# Mutating a nanobody against a DUF4279 protein

The surface that this nanobody covered ran from a helix, through a loop, into a strand, mixing polar side chains with hydrophobic ones. It belonged to our target, a DUF4279 domain-containing protein from Flavobacteriales. All structures were predictions, and every effect on binding was computed from them rather than measured.

Target sequence: MDYNTNIKITFSIFGCSFDPNDFTLLLGIVPTNIWVEGELIPNNKKNKKREESAWEYSVHSSTVYFEEVSDKLVAVFKEKMSLVDNYINEINHLTIKFDIVLEIIEEQGIVLYFNKSFLNMVNELNAEIEVDTYILKSE

Starting nanobody: QLQLVESGGGLVQAGGSLRLSCTASGSANGMGWFRQGPGKEREFVAYILFINDYTYYADSVKGRFTISRDNAKNTLYLQMNSLKSEDTAVYYCAANDEDSPTWDVWGKGTRVTVSS

This is the structural model for those sequences.
């Protein structure tokens, strides 16, 4: 089995009373995931429903260089930032988040280098960043 | 490279049904149908995301059209029922290429004509 350090970044928009399909059509981007407020949460024993709608786009790579993945994500939205900003400003109470998942091979180091292009995107969207780290054993 | 080939278009009377097919020669994260009527801009009809078979329809076709796929045949379908004259258009299949996030890959289209 071949284990490698992986970096995944998910751009998410979520909130109540917005239709994530409008976002797909506005941007012309095929999202990596969508759910709609009121849908049953999959594999939930209590049959809980989604409290918010969400639109997500994820990029990932086997690398120790964060900027290789963040540059890919920024490139997806580079020419569409005005559309995104205009849309989110017309709908109150949307949350914009970047979820970073690091799966680090035990003996490898990683530097979270947030370059200016990524930081500009986060700031322009008034977004939050969350980082989740997992240490994996090499075989 | 991903390629898309539509088929199943034709002439049909109002109230009738028709099924379009789109065969893909590669991988995508989602596929959709768009259409362009005479003298009109291309408009969205329906899409499906492959991760969870999530479907979405334009209001003008909701309840009359059904999008579906057959993974074994790598084929997208559009079942069109209760057809109206305003459904007359060239129907295009579209998808993202694996290397592209956008609806960048398009078929040549298949013509549907609904007669009164």

In the starting model, the binder's F44, Y47 and Y56 faced the helix around target N21, T24 and L25. Binder L49 and Y54 reached the strand at target I34, while binder N96, P101, T102 and W103 lay along the loop at target G28 and V30. Each trial made one mutation in the parent, meaning the best design up to that point.

## Y to K at position 56

With lysine at position 56, the nanobody was expected to be a much weaker binder. The tyrosine had rested against target N21, whereas the lysine formed salt bridges with target D19 and D22. Exposed charge pairs compete with water, and these apparently could not make up for the ring.

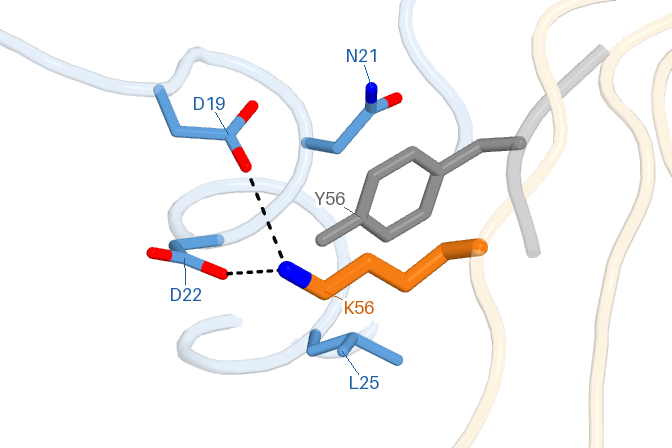
Y to K at position 56, with the old side chain gray, the new one orange, and target D19, N21, D22 and L25 blue. Throughout, dashed lines are the polar contacts of just the one model drawn; some don't hold up in repeat predictions, and the text doesn't count them.

## L to K at position 49

Lysine at position 49 was expected to make a far weaker binder. Leucine had nestled against target P31 and I34, and without it the nanobody could not be placed reliably. A likely cause was the cost of pushing a charge into a hydrophobic contact.

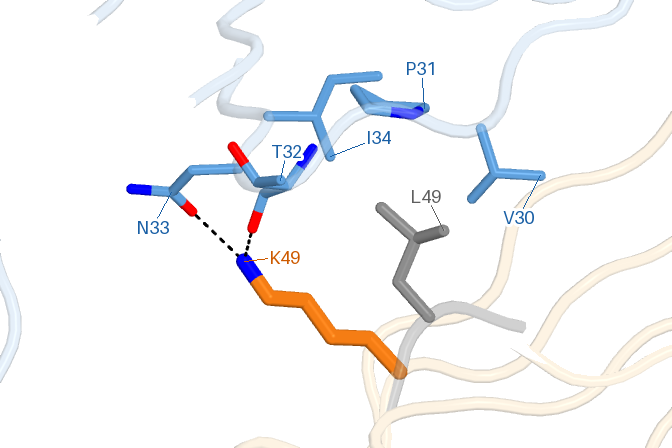
L to K at position 49, beside target V30 through I34.

## L to V at position 49

The valine variant was expected to bind about as well as the parent. It still touched target P31 and I34. Nearby, binder I51 gained contact with target N33, and binder N52 hydrogen-bonded to the backbone of target I34. A smaller hydrophobic residue seemed acceptable, but with no advantage it was not kept.

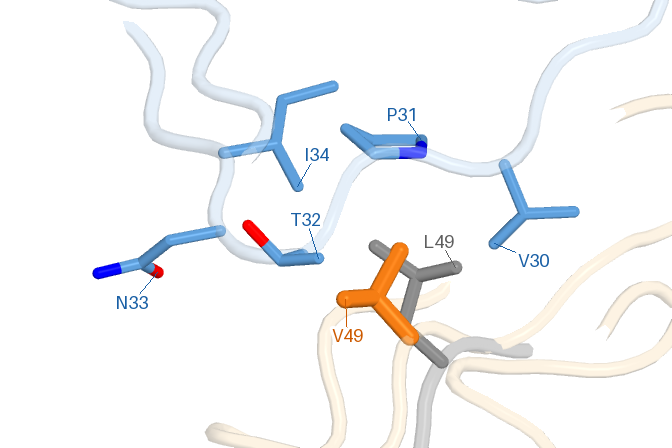
L to V at position 49, near target P31, N33 and I34.

## Y to H at position 56

Histidine at position 56 left predicted binding essentially unchanged. Like tyrosine, it lay against target N21, and it added a hydrogen bond to that residue, while binder I51 reached target N33. One flat ring could apparently stand in for another. The parent kept its tyrosine.

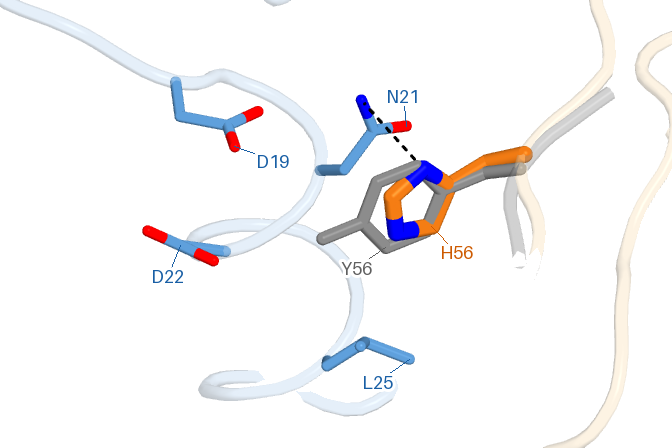
Y to H at position 56, with target D19, N21, D22 and L25.

## Y to S at position 47

A much weaker binder was expected from serine at position 47. Tyrosine had hydrogen-bonded to target N21 and T24 and pressed against T24 and L25. Serine, probably too short to reach, made no lasting contact. The binder gained contacts at target N33 and I34, but its W103 lost hold of target G28.

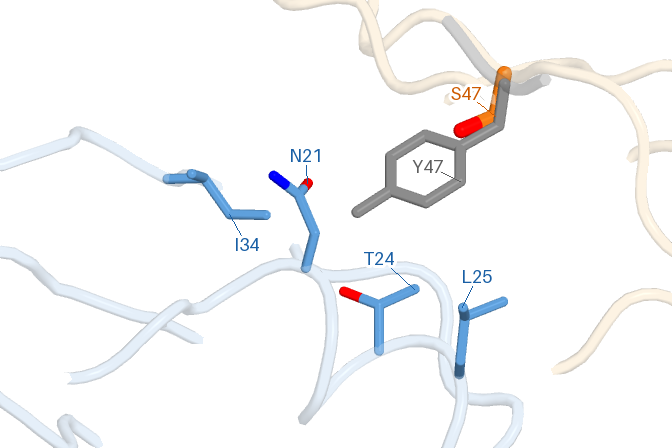
Y to S at position 47, with target N21, T24, L25 and I34.

## Y to N at position 54

The variant with asparagine at position 54 was expected to be a far weaker binder. Tyrosine had spanned target N21, I34 and V36, hydrogen-bonding to N21, but asparagine touched only I34. Binder L49 and N52 picked up contacts on the strand, while binder W103 lost its backbone bond to target G28. The small amide seemed unable to bridge helix and strand.

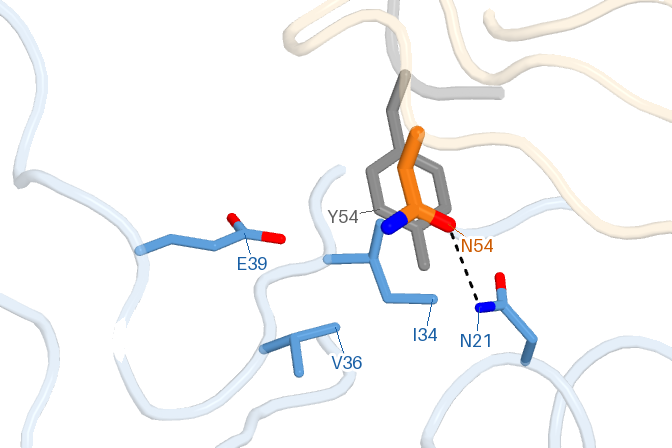
Y to N at position 54, with target N21, I34, V36 and E39.

## W to S at position 103

Serine at position 103 was expected to give a much weaker binder. Tryptophan had covered target G28 and V30, with a hydrogen bond between its backbone and that of G28. The variant had no dependable docked arrangement, suggesting that the broad ring helped seat this part of the binder.

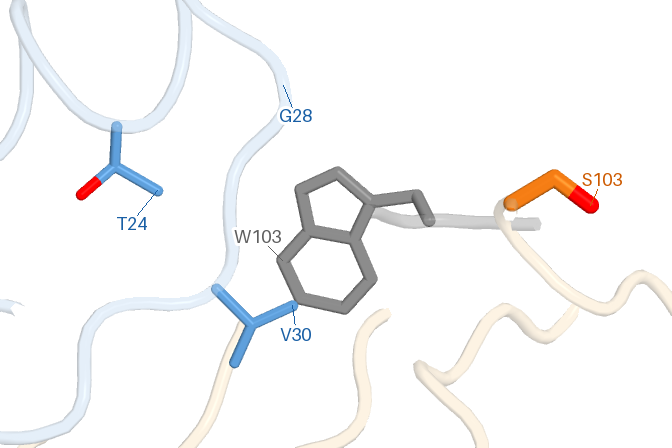
W to S at position 103, overlaid on the parent's pose, with target T24, G28 and V30.

## Y to Q at position 56

With glutamine at position 56, the expectation was a far weaker binder. It touched target N21 as tyrosine had, so that contact alone did not explain the result. Binder L49 and N52 gained strand contacts, but binder Y47 left target L25, and binder W103 lost its bond to target G28. Taken with lysine and histidine, this suggested a preference for a ring.

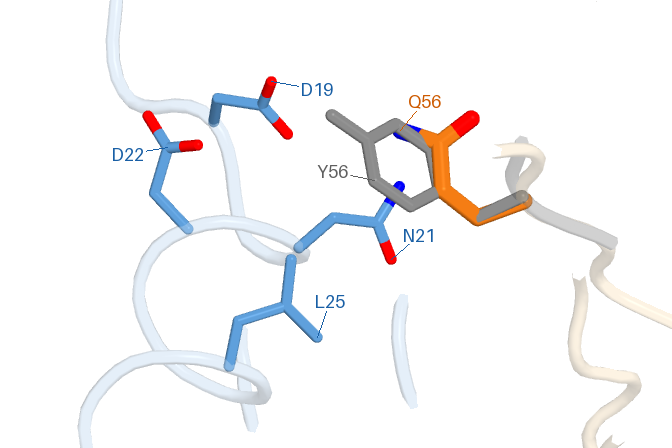
Y to Q at position 56, near target D19, N21, D22 and L25.

## N to Y at position 96

Tyrosine at position 96 was expected to produce a much weaker binder. Asparagine had sat against target V30, and the variant yielded no trustworthy placement on the target. Perhaps there was no room for so large a ring. The starting design remained the parent.

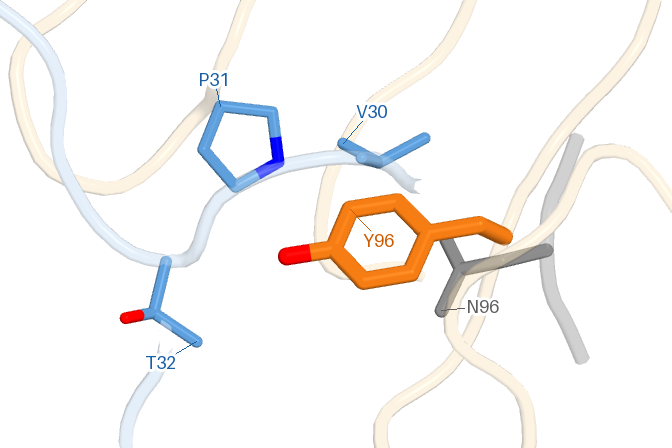
N to Y at position 96, with target V30, P31 and T32.

## I to N at position 51

With asparagine at position 51, the nanobody was expected to be a stronger binder. Isoleucine had only grazed target T32 and N33, whereas asparagine hydrogen-bonded to N33, plausibly a better match for this polar spot. Binder N29 also settled against target V30 and T32 and bonded to the V30 backbone, although binder Y47 lost contact with target L25. This variant became the parent.

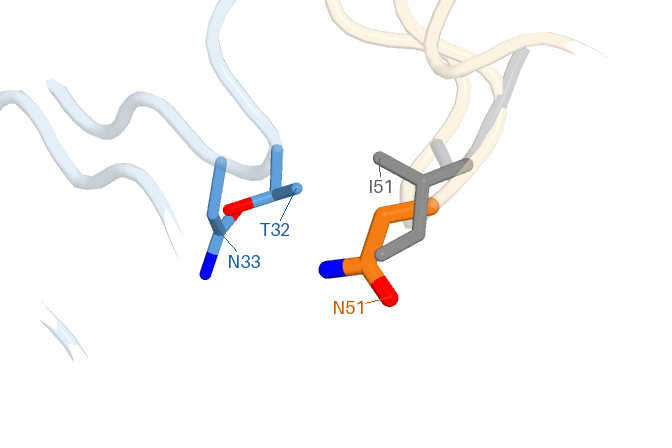
I to N at position 51, beside target T32 and N33.

## Y to H at position 54

Histidine at position 54 was expected to make a stronger binder. It preserved tyrosine's hydrogen bond to target N21 and its contact with target I34, but no longer leaned on N21 or V36. Binder Y47 now lay against N21 instead. The compact ring seemed to manage the bridge that asparagine could not, and it was carried forward with binder N51.

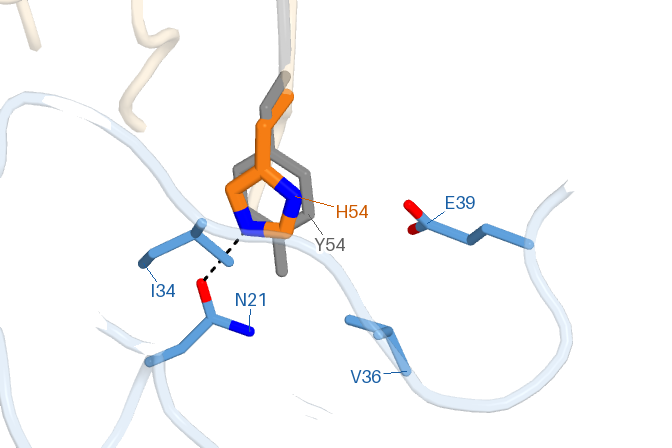
Y to H at position 54, with target N21, I34, V36 and E39.

## Y to F at position 47

The phenylalanine variant was expected to be a far weaker binder. Removing only the hydroxyl cost the hydrogen bonds and packing at target N21 and T24, leaving the ring just brushing target V30 and P31. Binder N29 also lost much of its hold. The hydroxyl probably anchored the ring to the helix.

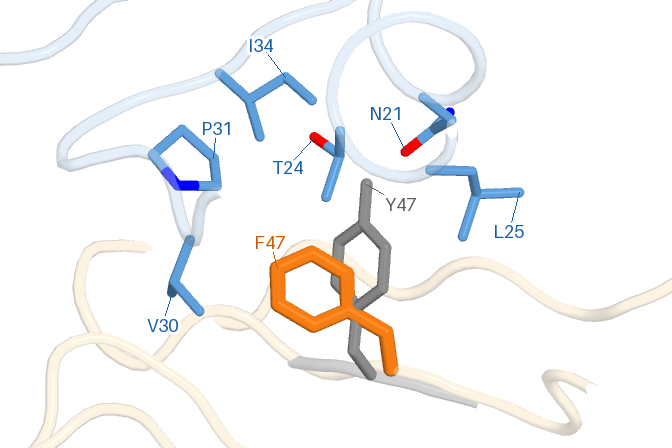
Y to F at position 47, with target N21, T24, V30 and P31.

## Y to Q at position 47

A much weaker binder was expected from glutamine at position 47. Where tyrosine had engaged target N21 and T24, the model now offered no reliable complex to inspect. Alongside serine and phenylalanine, this implied that neither a polar group nor a ring was enough alone.

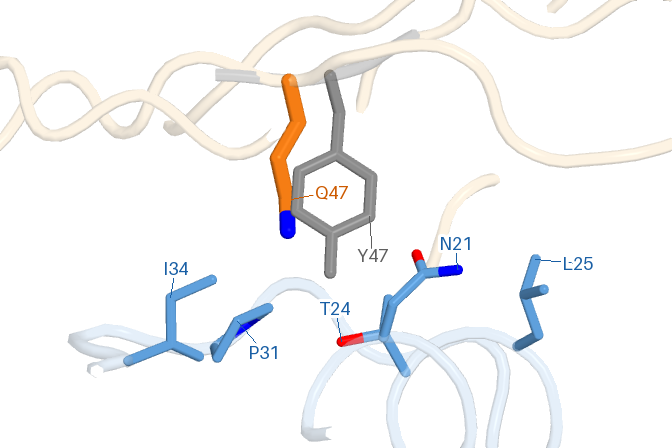
Y to Q at position 47, with target N21, T24, L25, P31 and I34.

## G to E at position 30

Glutamate at binder position 30 was expected to give a far weaker binder. Glycine had scarcely met target V30, while glutamate pressed against it. Binder N51 gained a bond to the backbone of target T32, and binder W103 reached target T24 and L25. However, binder N29 lost its bond to target V30 and its packing against P31 and T32. The larger, charged residue may have displaced its neighbor.

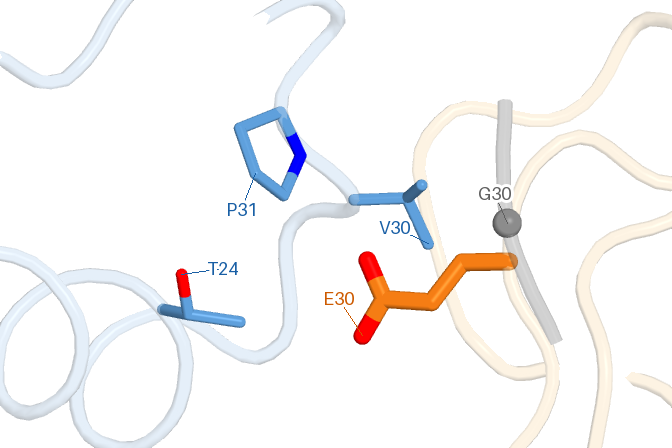
G to E at binder position 30, with target T24, V30 and P31.

## L to I at position 49

The isoleucine variant was expected to be a stronger binder. In this parent, leucine touched target P31, N33 and I34. Isoleucine kept P31 and I34, while binder N51 took up the packing against N33. Its shape may have fitted the hydrophobic patch better, though the contacts said little about why. The mutation joined N51 and H54 in the parent.

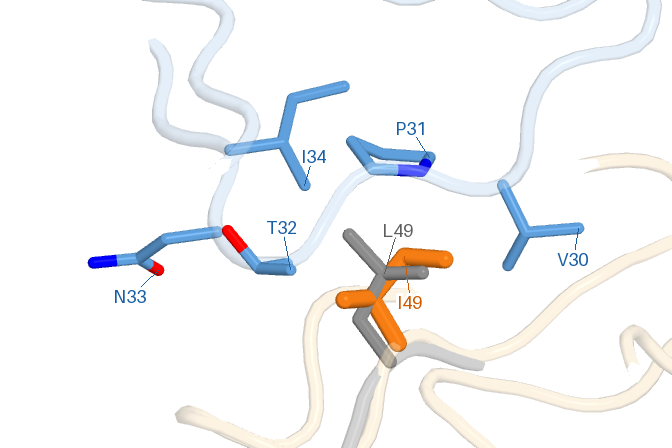
L to I at position 49, near target P31, N33 and I34.

## I to H at position 49

With histidine at position 49, a much weaker binder was expected. It retained isoleucine's contacts with target P31 and I34, reached N33 and hydrogen-bonded to the P31 backbone. Binder N51 and H54 gained contacts too, but binder N29 let go of target V30, and binder Y47 of target L25. A polar ring seemed ill suited here despite its extra interactions.

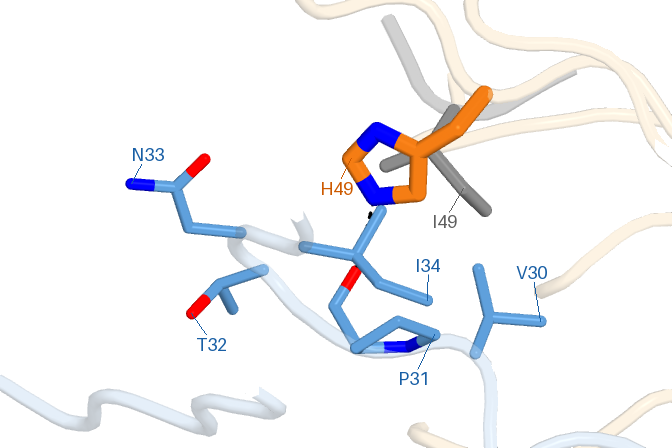
I to H at position 49, beside target V30 through I34.

## P to D at position 101

Aspartate at position 101 was expected to make a far weaker binder. Like proline, it bonded backbone to backbone with target V30 and lay against target Y57 and V76, so the contacts did not explain the drop. Lost rigidity or a partly buried charge may have been responsible, and proline stayed.

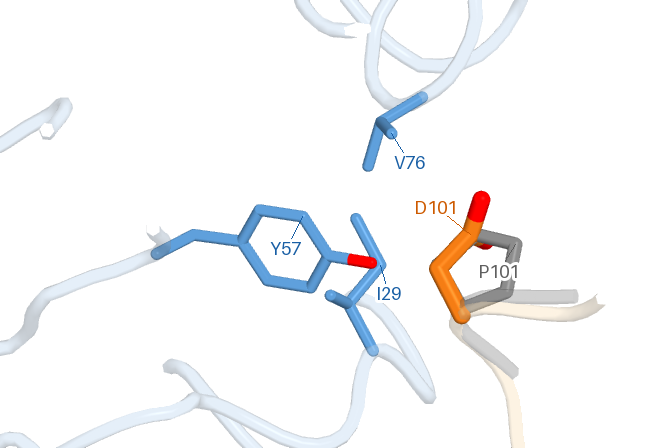
P to D at position 101, with target I29, Y57 and V76.

## The mutations at positions 49, 51 and 54 together

The best design in the series carried L to I at position 49, I to N at position 51 and Y to H at position 54. It was expected to be a much stronger binder than the start, and its interface was predicted with confidence.

Final nanobody: QLQLVESGGGLVQAGGSLRLSCTASGSANGMGWFRQGPGKEREFVAYIIFNNDHTYYADSVKGRFTISRDNAKNTLYLQMNSLKSEDTAVYYCAANDEDSPTWDVWGKGTRVTVSS

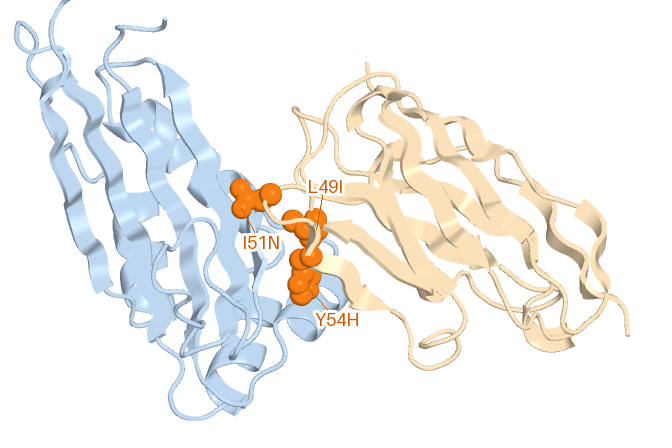
The whole final complex, with the target pale blue, the binder pale orange and the side chains that differ from the start as orange spheres.

So what did this target want from a binder? At the helix, the predictions favored rings. Binder position 47 called for tyrosine, with its hydroxyl reaching target N21 and T24. Position 56 accepted tyrosine or histidine, and position 54 did best with histidine linking target N21 and I34.

Toward the strand, they favored an aliphatic residue at binder position 49, preferably isoleucine, against target P31 and I34, and asparagine at position 51 as a partner for target N33. Along the target's loop, they favored keeping the binder's small G30 and N96, rigid P101 and broad W103, though each was compared with only one alternative.

The changes to avoid, by these predictions, were removing the binder's rings at positions 47, 54, 56 or 103, dropping the hydroxyl at 47, adding bulk at 30 or 96, and placing a polar residue at 49 or aspartate at 101. A new salt bridge or hydrogen bond was no guarantee of stronger predicted binding when the side chain did not suit its surroundings.